# Substitutions in an antibody Fv against a BolA family protein

The target was a BolA family transcriptional regulator from Vitrella brassicaformis: MGPVYDAIERKLTEELSPTSLEIVDESAGHADHLGMQEEPHKFAGGETHFRIDVTSEMFEGLSRVKRHQLVYKILDEEIKNAIHAISINAQAPE

The starting Fv, with its heavy (H:) and light (L:) chains each numbered sequentially: VH: QVQLQETGGGLVQPGASMKLSCKASGFTFRRTEIYWVRQRPGQGLEWVAWISAGRLLTDYNDKVKGRATITRDTSSNTAYLQMSSLTSEDTAVYYCARAKDGLDYWGQGTTVTVSS VL: DIVLTQTPLTLPVSPGQRATISCRASQSVFFDGVDLLQWYQQKPGQPPKLLVYWSDKLESGVPARFSGSGSGTDFTLTIHPVEPEDFATYFCQQDLPYQATFGGGTKLEIK

Computed backbone of the complex, before any changes:
Amino acid sequence: MGPVYDAIERKLTEELSPTSLEIVDESAGHADHLGMQEEPHKFAGGETHFRIDVTSEMFEGLSRVKRHQLVYKILDEEIKNAIHAISINAQAPE
Amino acid sequence: QVQLQETGGGLVQPGASMKLSCKASGFTFRRTEIYWVRQRPGQGLEWVAWISAGRLLTDYNDKVKGRATITRDTSSNTAYLQMSSLTSEDTAVYYCARAKDGLDYWGQGTTVTVSS
Amino acid sequence: DIVLTQTPLTLPVSPGQRATISCRASQSVFFDGVDLLQWYQQKPGQPPKLLVYWSDKLESGVPARFSGSGSGTDFTLTIHPVEPEDFATYFCQQDLPYQATFGGGTKLEIK
């Protein structure tokens, strides 16, 4: 797992104490057409597309929009600097 | 009943520090983001500081960055704002507010006056 | 970085009339299917009170004579009919995920 994946996992765990967390790096489906093959260090820079499924008591009583805002605030650095596309499924426990 | 109660205001000298408290009741404090918002005499509203529900993330208005610290204590349902190197520009009513969809509950505010 | 500009700064109206207050954002406040723009009322000596969230959603307990509209960068708070208790200062506010900012305010005054 790359450094962006590790940062997402760490930050979401620390802030949300999730009862479940699934992070899928979907970047592999997009890597070959980005035109970055000439860069010797780009092998780590391929972490640009993620799907996140997260369940946390911290989402209880929050609208979907607020839950997404919170995830975006937690991942502000990663979204600004690395992530091109992010898909979020944020749920409160049953 | 949902309540937010600010304390810690008063008269302070320039260059001094202050610590404001925001005591919460009637809602689940640990799941709620907290803002501090201030209002200078005769002026509008200005965001000061924000702290996440998990308390590990904070952000600050550039005007106070480097001299302000927001914290929270879930055991006492209290948020805090500490500021140092106070100037007359920091004279204001300081409100704490919870964030949900918008800032839906505000305290009554505590007044800080910075004068020599 | 998002600047909110409210117009007018002062709005004189008579009770029973319509008041229209504008808020323009320097950038879109659209996020995840909604516009993250709120309206607050503040009376002297009191904290602000939330009236409208997400451009057009009325907060619980707020009278139906208040309504919000707009999208993207241009937003409006409408009060119709204006009642005597509505003379106050009104602020718009955006809360995109990274930082909150407020407009400069519009003072609704009796004409």
């Amino acid at each position: 797992m790359g450094p962006v994946y590790d940062a997402i996992e760490r930050k979401l765990t620390e802030e949300l104490s999730p009862t479940s967390l699934e992070i899928v790096d979907e970047s592999a489906g997009h890597a070959d057409h980005l035109g970055m093959q000439e860069e010797p260090h780009k092998f780590a820079g391929g972490e640009t597309h993620f799907r996140i499924d997260v369940t946390s008591e911290m989402f209880e009583g929050l609208s979907r929009v607020k839950r997404h805002q919170l995830v975006y605030k937690i991942l502000d650095e990663e979204i600004k600097n690395a992530i091109h596309a992010i898909s979020i499924n944020a749920q409160a426990p049953e | 009943q949902v309540q937010l109660q600010e304390t810690g205001g008063g008269l302070v000298q320039p260059g001094a520090s202050m610590k404001l408290s925001c005591k919460a009741s009637g809602f689940t404090f640990r799941r709620t983001e907290i803002y501090w918002v201030r209002q200078r005499p005769g002026q509008g509203l200005e965001w000061v500081a924000w702290i996440s529900a998990g308390r590990l993330l904070t952000d600050y208005n550039d005007k106070v960055k480097g001299r302000a610290t927001i914290t929270r204590d879930t055991s006492s349902n209290t948020a805090y704002l500490q500021m140092s190197s106070l100037t007359s520009e920091d004279t204001a009513v300081y409100y704490c507010a919870r964030a949900k969809d918008g800032l839906d509950y505000w305290g009554q505010g505590t007044t800080v006056t910075v004068s020599s | 970085d998002i600047v909110l500009t409210q117009t007018p700064l002062t709005l004189p109206v008579s009770p029973g009339q319509r008041a229209t207050i504008s808020c323009r954002a320097s950038q879109s406040v659209f996020f995840d299917g909604v516009d993250l723009l709120q309206w607050y009322q503040q009376k002297p000596g009191q904290p602000p009170k939330l009236l409208v969230y997400w451009s057009d959603k009325l907060e619980s307990g707020v009278p139906a004579r208040f309504s919000g509209s707009g999208s993207g960068t241009d937003f409006t708070l409408t009060i119709h009919p204006v009642e005597p208790e509505d003379f106050a200062t009104y602020f718009c506010q955006q809360d995109l995920p990274y930082q909150a900012t407020f407009g400069g305010g519009t003072k609704l005054e009796i004409k």

All structures and binding outcomes here are computed predictions, not measurements.

1. Changing H:glutamate 33 to tryptophan, H:leucine 56 to arginine and L:tyrosine 98 to valine likely disfavored complex formation. In CDR-H1, H:Glu33 had formed salt bridges with the target's Lys66 and Lys73 (target residues carry no prefix). Tryptophan lay against Leu70 and Lys73 but could not balance their region's positive charge. H:Arg56 kept a backbone hydrogen bond to Glu15, while the small L:Val98 only grazed Asp76, where tyrosine had packed. The starting design remained the incumbent.

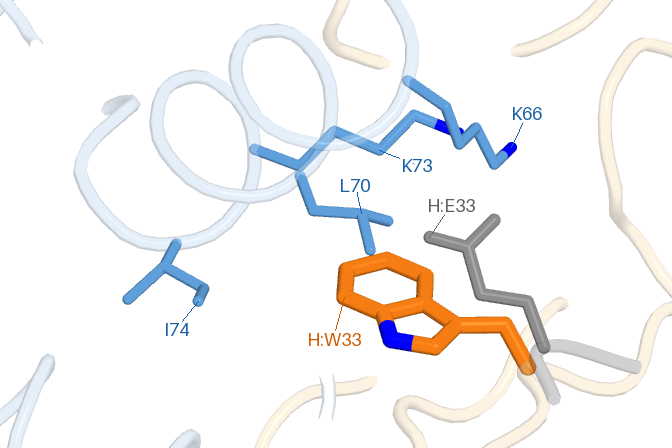
H:Glu33 to tryptophan near Lys66, Leu70 and Lys73, with the old side chain gray, the new one orange and target residues blue. The close-ups each come from a single predicted structure, whose polar contacts are dashed; the text counts only contacts that most of the models share.

2. Here is what H:glycine 54 to glutamine, L:proline 97 to leucine and L:tyrosine 98 to phenylalanine did: they raised predicted affinity. In CDR-L3, L:Leu97 kept proline's contact with Tyr72 and added backbone hydrogen bonds to Gln69 and Lys73. Lacking tyrosine's hydroxyl, L:Phe98 left Asp76 for Lys66, Gln69, Leu70 and Lys73, plausibly a better nonpolar fit. In CDR-H2, H:Gln54 traded a backbone bond to Glu15 for packing against Glu15 and Met58. H:Asp59 replaced H:Glu33 as Lys73's partner. All three substitutions were carried forward.

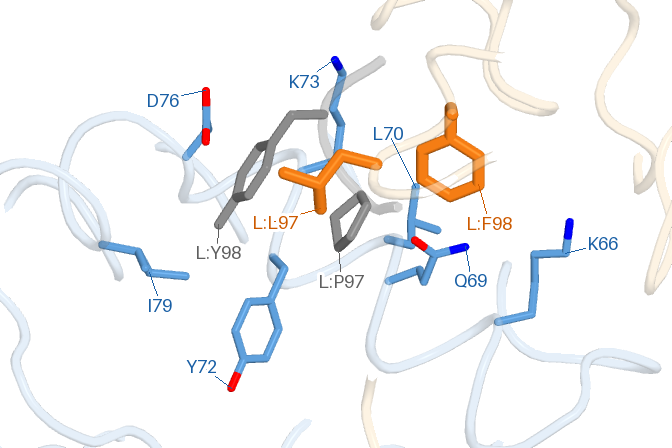
L:Pro97 to leucine and L:Tyr98 to phenylalanine, with Lys66, Gln69, Leu70, Tyr72 and Lys73.

3. The combination of H:glutamate 33 to aspartate, H:leucine 56 to methionine and L:leucine 97 to isoleucine was a predicted loss for binding. H:Asp33 preserved the salt bridge to Lys66, and H:Met56 still rested on Glu15. L:Ile97, however, lost the Tyr72 packing and its backbone bond to Gln69, although neighboring residues picked up Gln69. Branching nearer the backbone may have suited this spot less well.

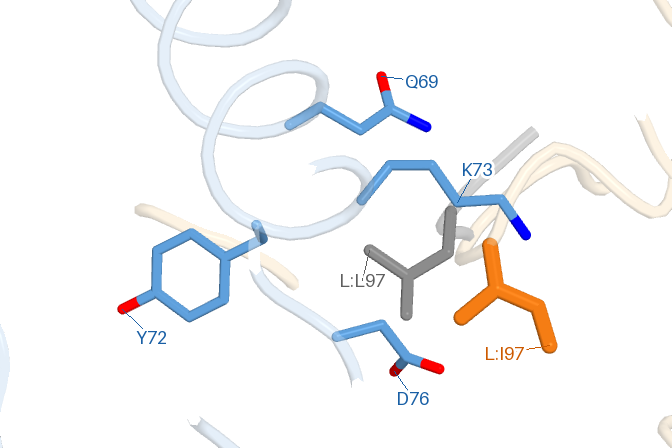
L:Leu97 to isoleucine beside Gln69, Tyr72 and Lys73.

4. Once H:leucine 57 to glycine, L:leucine 96 to arginine and L:leucine 97 to aspartate were introduced, the modelled interaction weakened sharply. Glycine removed the CDR-H2 side chain that had leaned on Glu15 and Lys73. L:Asp97 made no lasting contact, perhaps because a carboxylate was a poor replacement for leucine against Tyr72's ring. A new backbone bond from L:Arg96 to Gln69 did not compensate.

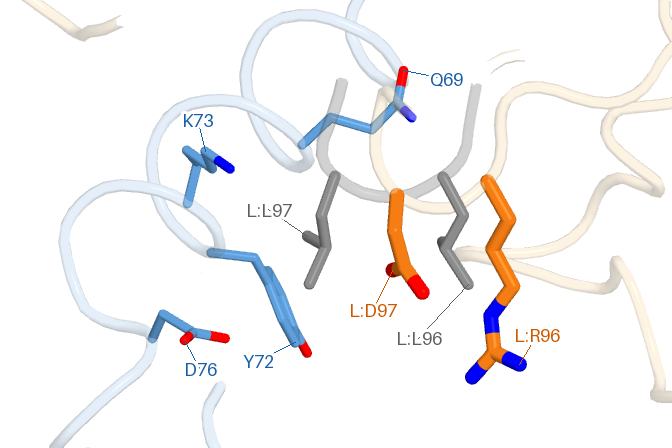
L:Leu97 to aspartate and L:Leu96 to arginine near Gln69, Tyr72 and Lys73.

5. For binding the target, H:aspartate 101 to asparagine, L:leucine 36 to threonine and L:tryptophan 54 to isoleucine presumably made the mutant inferior to the incumbent. In CDR-H3, H:Asn101 kept the hydrogen bond to Ser63 and added bonds to the backbone of Gly61 and Ser63. But both light-chain replacements were smaller: L:Thr36 hardly reached Gln69, and L:Ile54 gave up the broad ring that CDR-L2 had laid over Ser63 and Val65. Lost packing may have outweighed the polar gains.

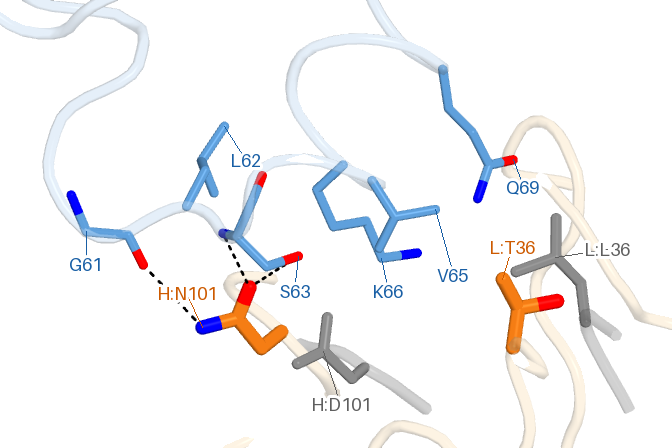
H:Asp101 to asparagine and L:Leu36 to threonine, with Gly61, Ser63, Val65 and Gln69.

6. What H:arginine 31 to threonine, H:glutamate 33 to tyrosine and L:phenylalanine 98 to asparagine produced was weaker predicted binding. H:Thr31 no longer packed on Glu60. H:Tyr33, like tryptophan earlier, exchanged charge pairing for contact with Leu70, and L:Asp95 took over Lys66. Small, polar L:Asn98 only brushed Lys73 and Asp76, abandoning the helical surface that phenylalanine had covered.

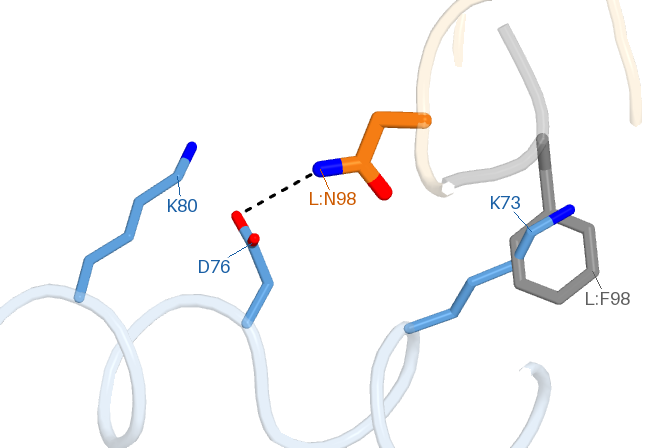
L:Phe98 to asparagine near Lys73 and Asp76, with the old binder laid onto the new pose.

7. Changing L:aspartate 32 to tyrosine, L:tryptophan 54 to lysine and L:glutamine 99 to tryptophan likely disfavored complex formation. In CDR-L1, L:Asp32 had held Arg64 through a salt bridge and a backbone bond, and had hydrogen-bonded to His68. Neutral tyrosine packed against His68 and bonded to Tyr72 but released Arg64. L:Lys54 lost the Val65 contact, and L:Trp99 scarcely met Lys73, so its bulk seemed to add little.

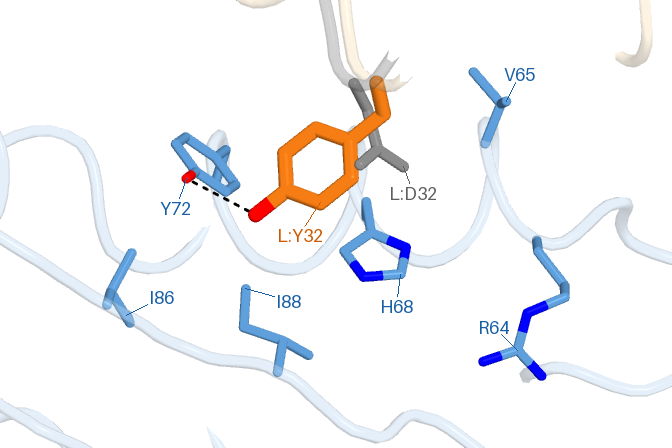
L:Asp32 to tyrosine among Arg64, His68 and Tyr72.

8. Here is what H:arginine 31 to leucine, H:arginine 55 to serine and H:lysine 100 to proline did: they raised predicted affinity. H:Leu31 kept the packing against Glu60, which gained a salt bridge from H:Arg30. H:Ser55 reached Met58, where arginine had found no stable partner. H:Pro100 lost a backbone bond to Lys66, but H:Glu33 now packed against that lysine and H:Leu57 reached Leu70. Shedding three positive charges may have helped beside the target's lysine-bearing helix. This mutant became the incumbent.

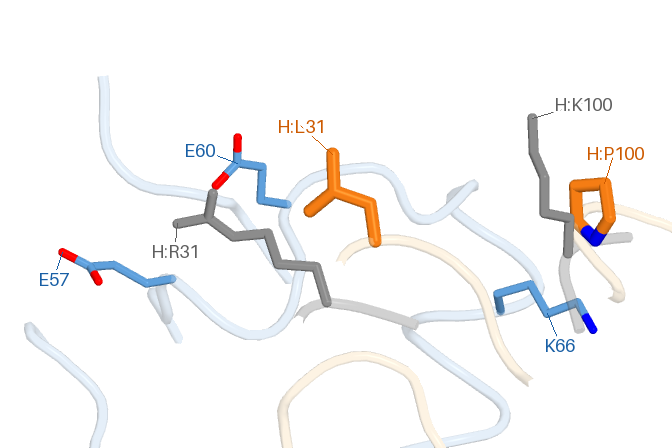
H:Arg31 to leucine and H:Lys100 to proline, with Glu57, Glu60 and Lys66.

9. Together, L:aspartate 32 to asparagine, L:leucine 36 to glycine and L:phenylalanine 98 to tryptophan were a large predicted loss for binding. The mutant could not be placed reliably on the target, so its contacts offered no explanation. Chemically, asparagine removed the charge facing Arg64, glycine could have loosened CDR-L1, and tryptophan may have been too bulky beside Gln69, Leu70 and Lys73.

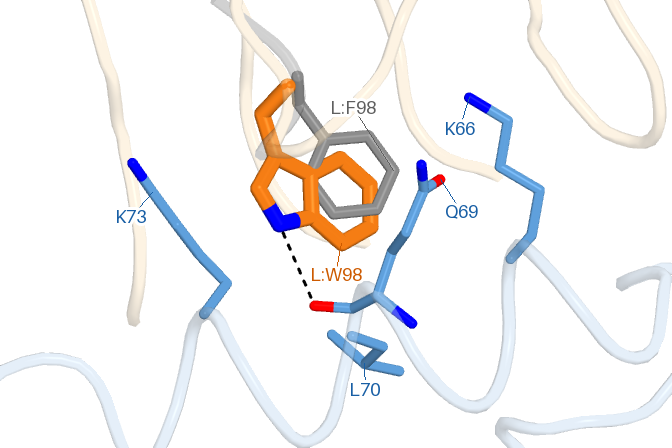
L:Phe98 to tryptophan, with Lys66, Gln69, Leu70 and Lys73.

10. Once H:tryptophan 50 to isoleucine, H:aspartate 59 to proline and L:phenylalanine 31 to valine were introduced, the modelled interaction weakened greatly. In CDR-H2, H:Trp50 had packed against Lys73 while H:Asp59 paired with its charge, and neither replacement held on to the target. In CDR-L1, L:Phe31 had spanned His68, Gln69 and Tyr72, whereas the shorter valine reached only Tyr72. Both chains thus lost contact with the same helix.

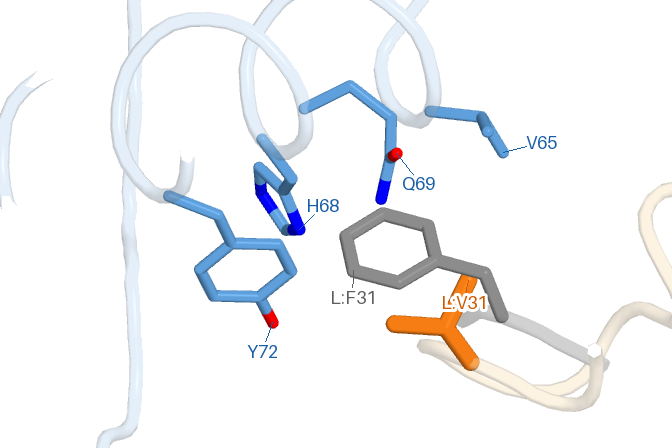
L:Phe31 to valine facing His68, Gln69 and Tyr72.

11. In binding terms, H:leucine 57 to arginine, L:leucine 36 to isoleucine and L:leucine 96 to phenylalanine presumably left the mutant inferior to the incumbent. H:Arg57 gained a salt bridge with Glu15 and a hydrogen bond to Lys73's backbone, keeping Ile74 but losing Leu70. Both light-chain positions stayed marginal, though neighboring L:Leu97 stopped packing against Tyr72 and Lys73. The new polar contacts may not have repaid the lost nonpolar ones.

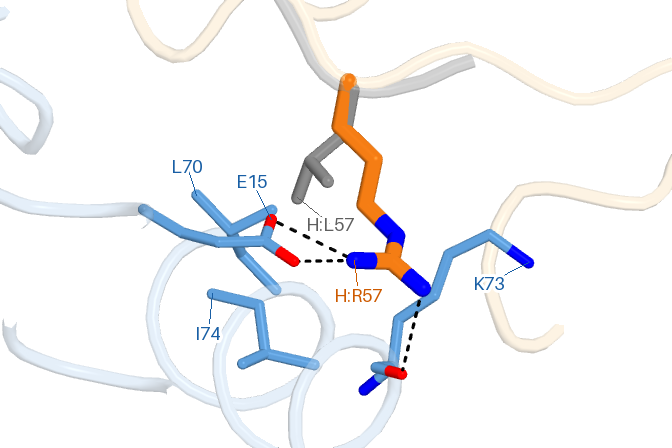
H:Leu57 to arginine among Glu15, Leu70, Lys73 and Ile74.

12. What H:leucine 31 to lysine, H:glutamine 54 to arginine and L:leucine 97 to phenylalanine produced was weaker predicted binding. H:Lys31 formed a salt bridge with Glu60, but H:Arg30 switched to Glu57. H:Arg54 stayed on Met58 and exchanged a hydrogen bond to Glu57's backbone for one to Ser17. L:Phe97 kept its backbone bonds and Tyr72 contact but lost packing against Lys73, and H:Leu57 left Leu70. These mixed shifts pointed to no clear cause.

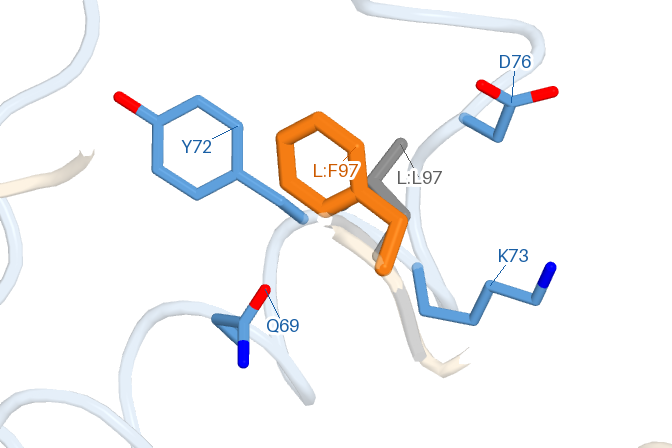
L:Leu97 to phenylalanine beside Gln69, Tyr72 and Lys73.

13. Changing H:serine 52 to threonine, L:phenylalanine 31 to isoleucine and L:phenylalanine 98 to isoleucine likely disfavored complex formation strongly. H:Ser52 had only skimmed Leu70, and threonine made no stable contact. L:Ile31 lost His68, L:Ile98 retained only Lys73, and L:Leu97's backbone bonds disappeared. Branched aliphatic side chains apparently could not cover the helix as the flat rings had.

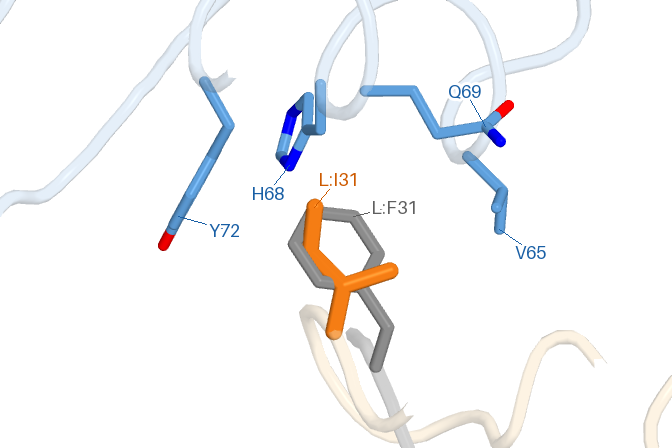
L:Phe31 to isoleucine, with His68, Gln69 and Tyr72.

14. Here is what H:glutamine 54 to proline, H:proline 100 to lysine and L:leucine 36 to arginine did: they lowered predicted affinity substantially. H:Pro54 still touched Met58 but lacked glutamine's hydrogen bond to Glu57's backbone, and the CDR-H1 contacts with Glu60 vanished. H:Lys100 restored its backbone bond to Lys66. L:Arg36 hydrogen-bonded to Gln69 but brought positive charge close to Lys66, probably causing repulsion.

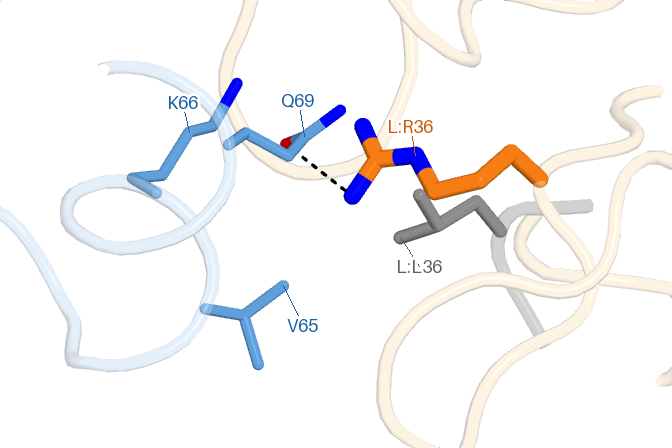
L:Leu36 to arginine near Val65, Lys66 and Gln69.

15. The combination of H:leucine 57 to methionine, L:phenylalanine 31 to isoleucine and L:leucine 36 to serine was a major predicted loss for binding. H:Met57 kept Leu70 and Ile74 but lost Glu15, while L:Ser36 gained a hydrogen bond to Gln69. L:Ile31 again missed His68, and L:Leu97 again lost its backbone bond to Gln69. The repetition cast suspicion on removing the ring, without isolating its effect.

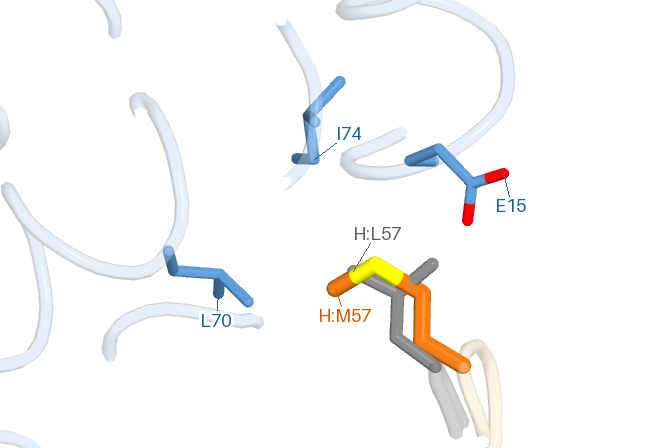
H:Leu57 to methionine beside Glu15, Leu70 and Ile74.

16. Once H:leucine 57 to asparagine, L:phenylalanine 31 to tyrosine and L:aspartate 95 to proline were introduced, the modelled interaction weakened severely. No trustworthy bound arrangement emerged, leaving the cause uncertain. Asparagine put a polar group where leucine had met Leu70 and Ile74, and proline removed CDR-L3's salt bridge with Lys66. Tyrosine kept the ring at L:31, so a ring alone was evidently not enough.

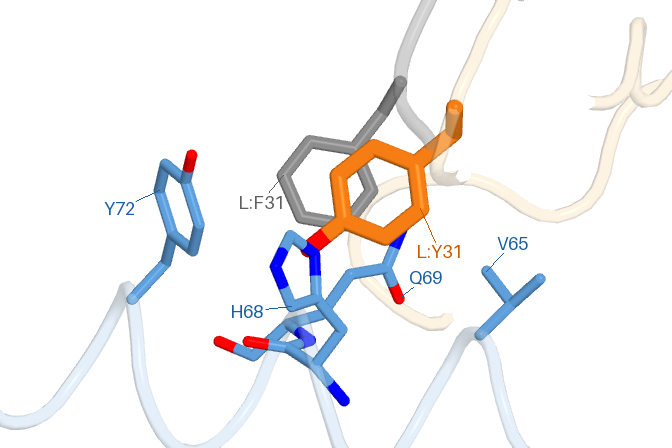
L:Phe31 to tyrosine, with Val65, His68, Gln69 and Tyr72.

The best design overall was mutant 8, predicted to bind far better than the start through a confidently modelled interface. It carried H:Leu31, H:Gln54, H:Ser55, H:Pro100, L:Leu97 and L:Phe98: VH: QVQLQETGGGLVQPGASMKLSCKASGFTFRLTEIYWVRQRPGQGLEWVAWISAQSLLTDYNDKVKGRATITRDTSSNTAYLQMSSLTSEDTAVYYCARAPDGLDYWGQGTTVTVSS VL: DIVLTQTPLTLPVSPGQRATISCRASQSVFFDGVDLLQWYQQKPGQPPKLLVYWSDKLESGVPARFSGSGSGTDFTLTIHPVEPEDFATYFCQQDLLFQATFGGGTKLEIK

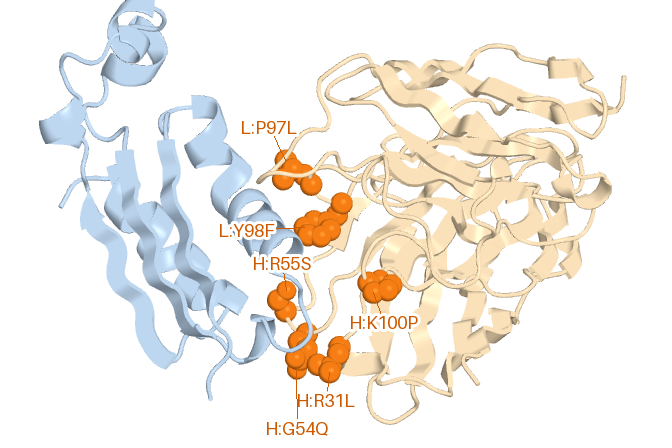
The whole final complex, with the target pale blue, the binder pale orange and side chains that differ from the start as orange spheres.

Because substitutions always came in groups, the lessons for single positions are inferences. The predictions favor nonpolar coverage of the target's helical face: L:Phe31 across His68, Gln69 and Tyr72, L:Leu97 against Tyr72 and Lys73, L:Phe98 over Gln69, Leu70 and Lys73, and H:Leu57 on Leu70 and Ile74. Tryptophans at H:50 and L:54 cover Lys73 and Val65.

They also favor an acidic partner for each basic residue on that face: L:Asp32 for Arg64, H:Glu33 and L:Asp95 for Lys66, and H:Asp59 for Lys73. At the acidic edge, H:Arg30 pairs with Glu60 while H:Gln54 and H:Ser55 meet Met58.

The predictions argue against shrinking the aromatic side chains, neutralizing those acidic partners, putting polar groups in place of the packing leucines, or adding positive charge near Lys66. An extra hydrogen bond or salt bridge often accompanied weaker predicted binding when packing was lost along with it.